The target is a DUF4129 domain-containing protein from Deinococcus: RPALAFVRRRALPPDPALLALHDLSTRLRLPRGPGETPTAYAERAAAHSPQQAPLLRDIARRFNALRYGPQASPEELRQLQALVRQVRRTERT

The starting antibody Fv, numbered sequentially along each chain, is: VH: EVKLDETGGGLVQPGRPMKLSCVASGFDFSTYFMNWVRQSPEKGLEWVAQIFSGKYVTETYYSDSVKGRFTISRDDSKSSVYLQMNNLRVEDMGIYYCTGSVNGKKYWGQGTSVTVSS VL: DVVMTQTPLSLPVSLGDQASISCRSSQSLYLYGFGNALRWYLQKPGQSPKVLIYKASNRASGVPDRFSGSGSGTDFTLKISRVEAEDLGVYFCSQDLQYPYTFGGGTKLEIK

Predicted complex (target, then binder):
Amino acid sequence: RPALAFVRRRALPPDPALLALHDLSTRLRLPRGPGETPTAYAERAAAHSPQQAPLLRDIARRFNALRYGPQASPEELRQLQALVRQVRRTERT
Amino acid sequence: EVKLDETGGGLVQPGRPMKLSCVASGFDFSTYFMNWVRQSPEKGLEWVAQIFSGKYVTETYYSDSVKGRFTISRDDSKSSVYLQMNNLRVEDMGIYYCTGSVNGKKYWGQGTSVTVSS
Amino acid sequence: DVVMTQTPLSLPVSLGDQASISCRSSQSLYLYGFGNALRWYLQKPGQSPKVLIYKASNRASGVPDRFSGSGSGTDFTLKISRVEAEDLGVYFCSQDLQYPYTFGGGTKLEIK
Repeated sequence: RPALAFVRRRALPPDPALLALHDLSTRLRLPRGPGETPTAYAERAAAHSPQQAPLLRDIARRFNALRYGPQASPEELRQLQALVRQVRRTERT
Repeated sequence: EVKLDETGGGLVQPGRPMKLSCVASGFDFSTYFMNWVRQSPEKGLEWVAQIFSGKYVTETYYSDSVKGRFTISRDDSKSSVYLQMNNLRVEDMGIYYCTGSVNGKKYWGQGTSVTVSS
Repeated sequence: DVVMTQTPLSLPVSLGDQASISCRSSQSLYLYGFGNALRWYLQKPGQSPKVLIYKASNRASGVPDRFSGSGSGTDFTLKISRVEAEDLGVYFCSQDLQYPYTFGGGTKLEIK
């Protein structure tokens, strides 16, 4: 028998809005800091990639409306995901 | 006040084209996605097409029944969404509504009637 | 496609009765972080559909409290505690969790 113990984990399903924000951070090679709000992150990301600043700020605005707005819909989530896909990946120097 | 006003419906022969328009007011049109939904006695309510919002994304989605024949488009300067319907079939007949979601609330226009008959 | 099955197709009532309409989806409509992506509409004769309930249980603005929605996942119910004449028409459920967006076949609420 394998010696590996099965560890039962109680994890919530991945929040798709948070996954979209994670994808954004990966595209920019710019991790979000602990406790950093999406708005604060977007401003730091805008400084990092100034040509994309309006898009990055729009992503943060939509994330906040989706996550904290009581009436957000799956259509808004799909729009957020589509905006993140437009973010140009940061290349290595 | 959010308002959606569809125009362009009427009588058309099978195989012919028709273009529907929807003018929006009462909200920042450029930041919201828009849909077309049609209603017929035989099939009830059917989603037809969606166009994404925003100046950065112009993605479109279609039901399988209209894919390749219908094109959804928008003109944000005129607060308008369009549905170009080519090669119309009898099964496309119905009332066509444009719809939008503003702050989570769905709005529907009054609809425009499309009759496909020889 | 997510199939939305409404029952009954026709619901004859007397004014003042309680009415109950069922909507069942072929897949769960629950989205983590959002809730259940289900709306109820009322379409009165000659009018476009109007939203009554969003997220399965929340009344839209201006909707009387005699309307209530319940359910989760795949089974949803709309109840009208005391039917009034203005409530007559066709009720639809809908989902917008997945393309293609789909609607129930409708339930006609009508006087006996």

All structures and effects described here come from computation, not from experiment.

The first candidate combines VH K55P, Y56T and G104S, and with these in place the binder is predicted to bind better. VH P55 gains contact with target Q86, while VH T56 trades tyrosine's packing on target L55 and L83 for hydrogen bonds to Q86. Where glycine made little contact, VH S104 hydrogen-bonds to target A65, Q71 and E76. No single replacement can take the credit, and all three enter the reference, the best design so far.

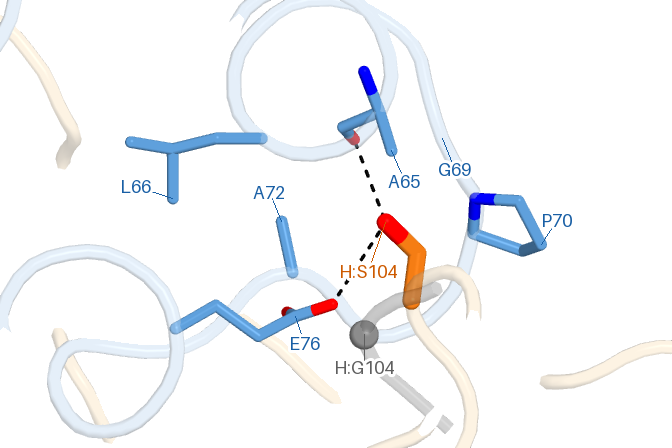
VH G104S near target A65, G69 and E76, with the old binder laid onto the new pose, the old side chain gray, the new orange and target residues blue. The close-ups each come from a single predicted structure, whose polar contacts are dashed; the description keeps to bonds found in a majority of the models.

With VH Y32L and F52Y, predicted binding comes out weaker than for the reference. VH Y32 hydrogen-bonds to target R61 and rests against R62, whereas leucine only grazes the surface. VH Y52 keeps target A82 and L83 but loses Q86. Either loss could matter, and the reference stands.

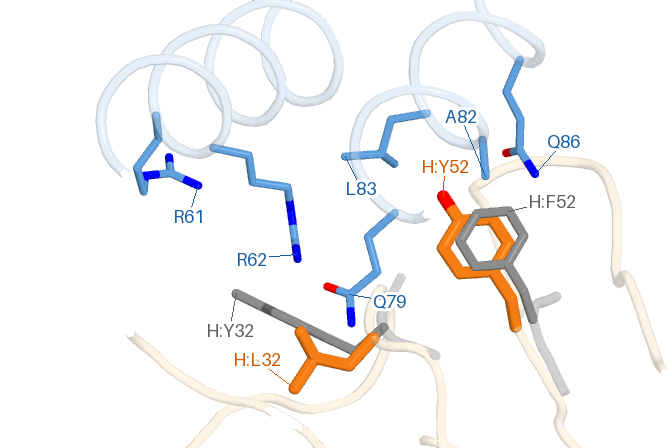
VH F52Y and Y32L with target R61, R62, A82, L83 and Q86.

Carrying VH V102K, the binder is expected to attach more firmly. Valine has no steady contact, and lysine only brushes target E75 and E76, though its positive charge may suit these acids. The pose shifts: VH F33 gains target E76 and VH F52 gains R78 and Q79, while VH T31 releases R62 and L83. The benefit may therefore be indirect. This candidate becomes the reference.

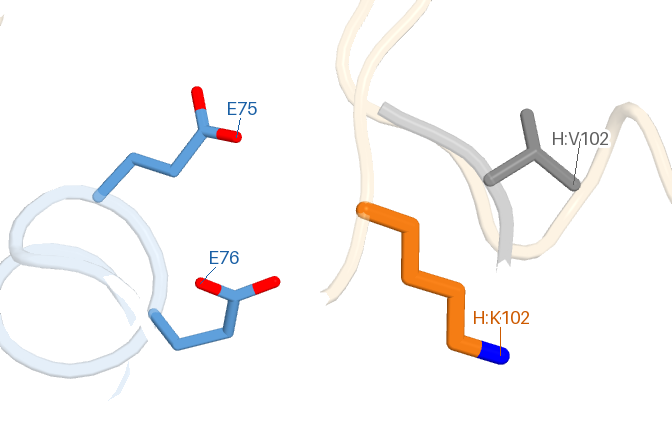
VH V102K near target E75 and E76, with the old binder laid onto the new pose.

With VH T56Y and N103W, the prediction is for far less avid binding. VH Y56 packs more widely but gives up threonine's hydrogen bond to target D58. VH W103 also covers more surface, yet loses the backbone bond to target E76, and neighbouring VH S104 loses its bonds to the target Q71 backbone. Extra packing apparently cannot replace these polar links, and both replacements are dropped.

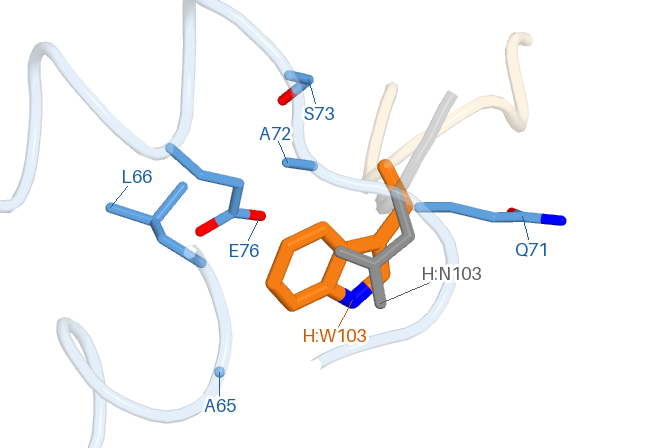
VH N103W among target A65, L66, Q71, A72 and E76.

There is reason to expect that VL Y99D makes binding much weaker. Aspartate keeps tyrosine's contact with target R78 and adds a salt bridge. However, VL D96 now lies near the like-charged target E75, and VH E59 loses its salt bridge to target R85. Such costs may outweigh the new ion pair, so tyrosine stays.

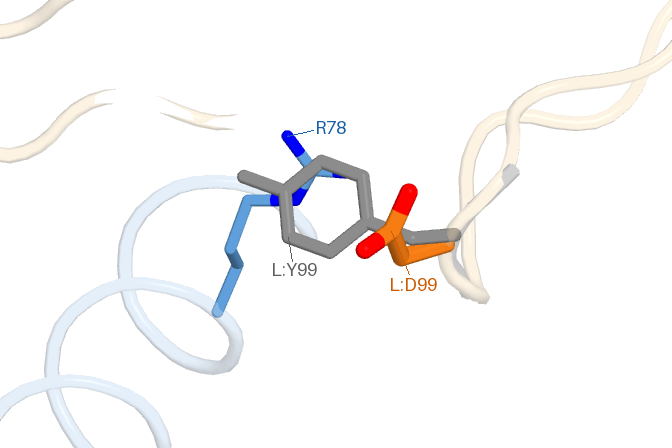
VL Y99D beside target R78, with the old binder laid onto the new pose.

Once VH N103F is introduced, the modelled binder holds the target more loosely. The ring lies against target Q71 and E76, but the backbone hydrogen bond to E76 disappears, as do the bonds from VH S104 to the Q71 backbone. This echoes the tryptophan candidate, and the reference keeps asparagine.

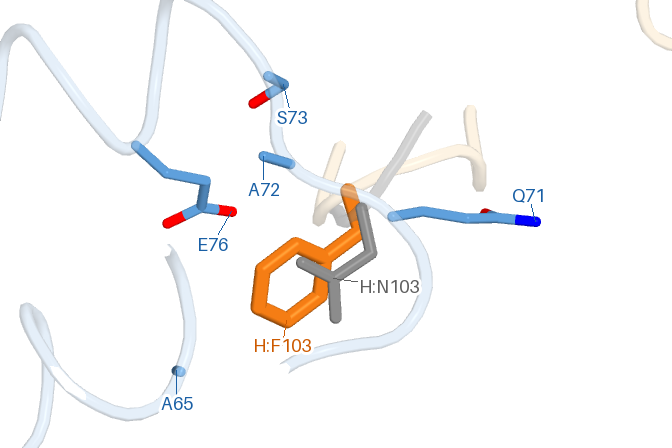
VH N103F near target Q71, A72, S73 and E76.

With VH S101Y in place, the binder is predicted to bind far worse. Serine hydrogen-bonds to target E75, while tyrosine bonds to S73 instead and lies against E75 and E76. VH N103 also loses its bond to target E76. The site seems to suit a small polar group, and serine is retained.

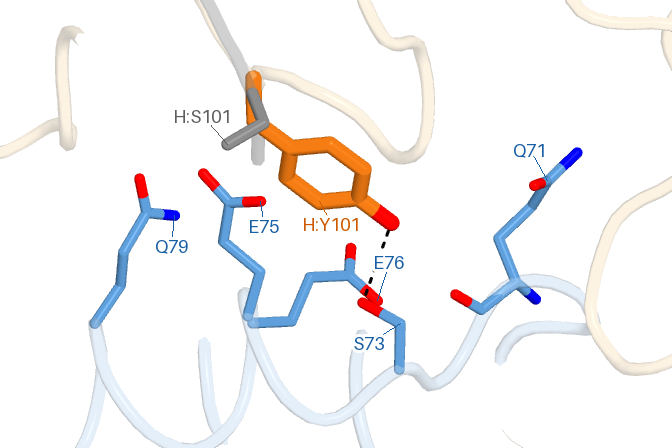
VH S101Y near target S73, E75 and E76, with the old binder laid onto the new pose.

With VH F33Y and VL L31P, computed binding comes out far weaker than for the reference. There, VH F33 sits against target E75, E76 and Q79, and VL L31 against P16 and P74. The candidate yields no reliable structure of the complex, so contacts cannot explain the result. Neither replacement is kept.

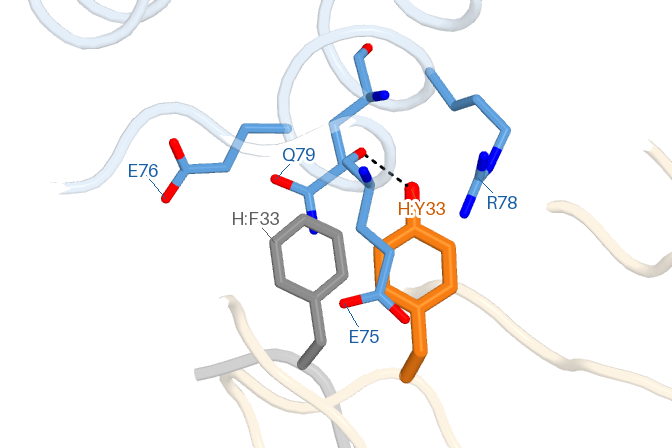
VH F33Y with target E75, E76, R78 and Q79.

Carrying VH N103R, the binder is expected to attach less firmly. Arginine preserves both the packing on target Q71 and the backbone bond to E76, but VH S104 loses its side-chain bond to the Q71 backbone. A replacement may thus cost binding through its neighbour. The reference is unchanged.

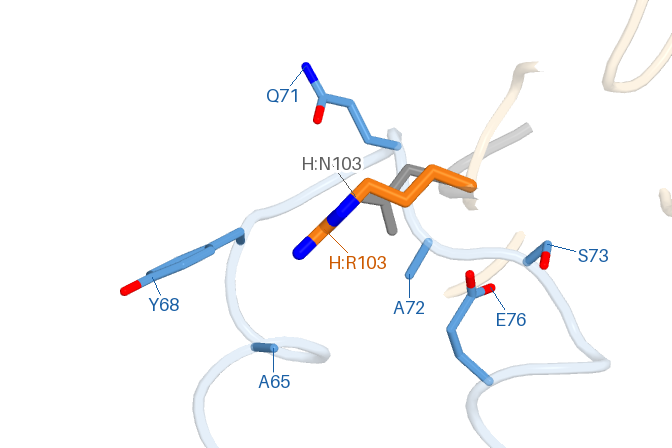
VH N103R near target Y68, Q71 and E76.

With VH S104D and VL F34T, the modelled binder may well bind less avidly. VH D104 still hydrogen-bonds to target Q71, but no longer to its backbone. VL T34 keeps target A72 and S73 while losing the ring's nonpolar partners P16, L66 and L77. Either change could be responsible, and both are set aside.

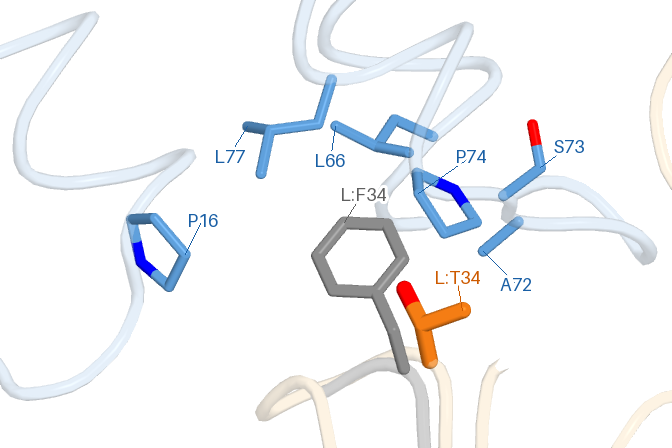
VL F34T among target P16, L66, A72, S73 and L77.

There is reason to expect that VH N103L with VL L31G weakens binding greatly. VH L103 touches target Q71 but lacks the bond to E76, and VH S104 again lets go of the Q71 backbone. Having no side chain, VL G31 forfeits leucine's contacts with target P16 and P74. Both losses plausibly contribute, and the reference stands.

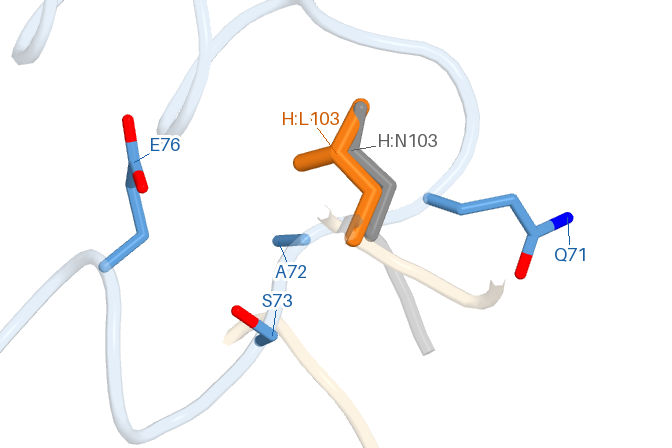
VH N103L beside target Q71, A72, S73 and E76.

Once VH F33Y and VL L97F are introduced, the binder is predicted to hold far more loosely. In the reference, VH F33 meets target E75, E76 and Q79, and the VL L97 backbone bonds to R78. No dependable pose emerges to explain the outcome, and the pair is dropped. Both candidates containing VH F33Y fare badly, which casts suspicion on it without isolating it.

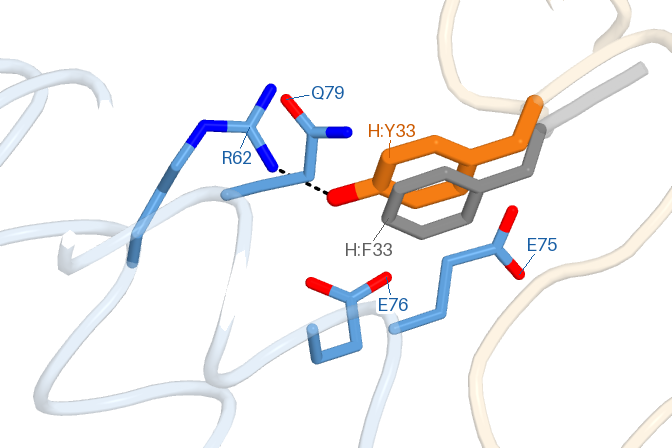
VH F33Y with target R62, E75, E76 and Q79.

With VH F52W, VL K55M and VL Y101N in place, the binder is expected to bind far worse. Beforehand, VH F52 rests on target R78 and Q79, VL K55 bonds to the A72 backbone, and VL Y101 both touches and hydrogen-bonds to R78. The new pose is too uncertain to show which change matters, and none is carried forward.

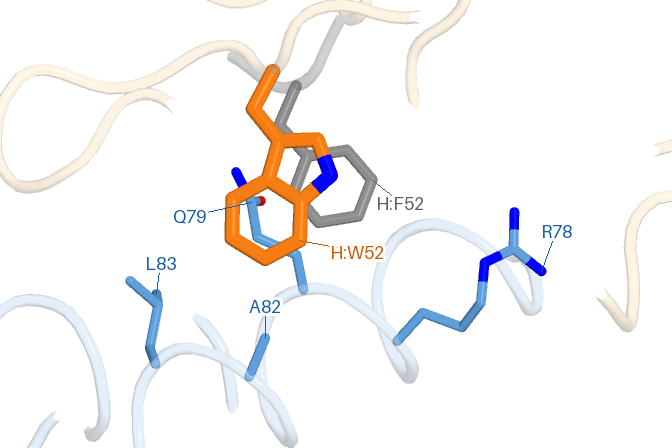
VH F52W with target R78, Q79, A82 and L83.

With VH S53P and E59F, predicted binding comes out stronger than for the reference. VH P53 preserves the backbone bond to target Q79 and may stiffen its loop. VH F59 exchanges a salt bridge with target R85 for packing against A82, L83 and Q86, a helical patch that plausibly suits a nonpolar ring. Their separate effects are unknown, and both join the reference.

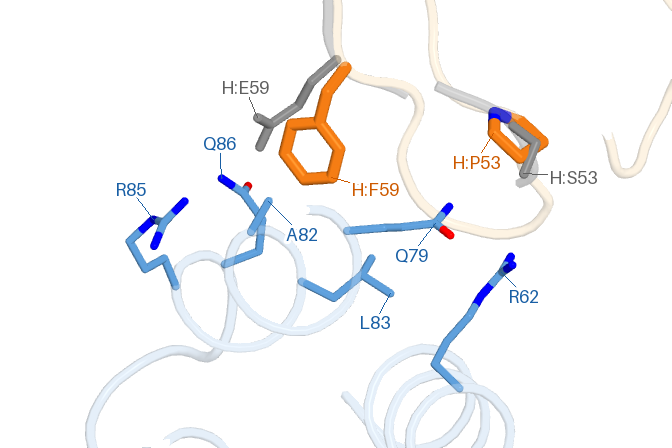
VH E59F and S53P with target Q79, A82, L83, R85 and Q86.

Carrying VH G54D and VL Y101F, the binder is expected to attach far less firmly. VH D54 loses glycine's backbone bond to target R62. VL F101 still lies against target R78 but lacks the hydroxyl that bonded to it. The pose also shifts, and the bonds from VH Q50 to target E75 and from VH P53 to Q79 are lost. Either replacement might cause this, and neither is kept.

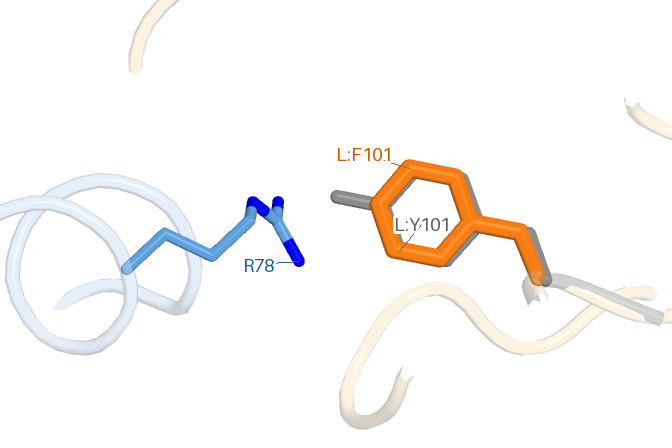
VL Y101F beside target R78, with the old binder laid onto the new pose.

The best design overall carries VH S53P, K55P, Y56T, E59F, V102K and G104S. Its interface is modelled with confidence, and it is predicted to bind far better than the start.

Its sequence is: VH: EVKLDETGGGLVQPGRPMKLSCVASGFDFSTYFMNWVRQSPEKGLEWVAQIFPGPTVTFTYYSDSVKGRFTISRDDSKSSVYLQMNNLRVEDMGIYYCTGSKNSKKYWGQGTSVTVSS VL: DVVMTQTPLSLPVSLGDQASISCRSSQSLYLYGFGNALRWYLQKPGQSPKVLIYKASNRASGVPDRFSGSGSGTDFTLKISRVEAEDLGVYFCSQDLQYPYTFGGGTKLEIK

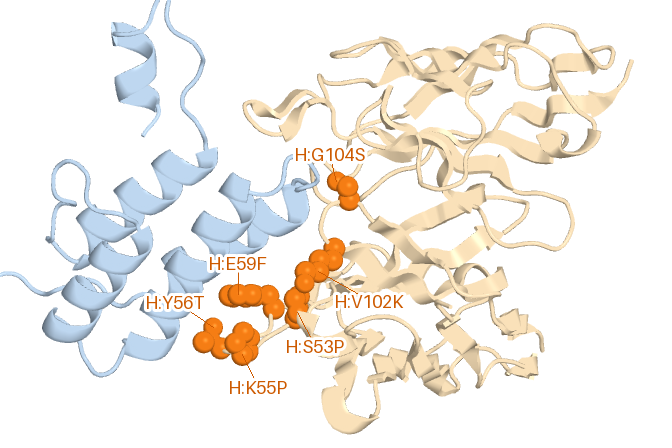
The whole final complex, with the target pale blue, the binder pale orange and side chains that differ from the start as orange spheres.

The predictions favor a binder that surrounds target E75, E76, R78 and Q79 with aromatic rings and well-placed hydrogen bonds. VH F33, VH F52, VL Y99 and VL Y101 supply the rings. VH Q50 and S101 offer polar side chains to target E75, while the VL Y101 hydroxyl and the backbones of VL D96 and L97 hold R78. Lysine is preferred to valine at VH 102, near the target's acidic pair.

Around this core, they favor compact polar residues: VH N103 and S104 at target E76 and Q71, and VH T56 at D58. Nonpolar side chains suit the flanks, with VH V57 and F59 around target L83, and VL L31 and F34 on the patch formed by P16, L66, P74 and L77.

They disfavor bulk at VH 101, aspartate at VL 99, and every replacement tried at VH 103, where each candidate loses a bond between VH S104 and the target Q71 backbone. Trimming VL L31 or F34, or altering VH F33, VH F52, VH G54 or VL Y101, also looks risky, although that evidence comes only from combined replacements.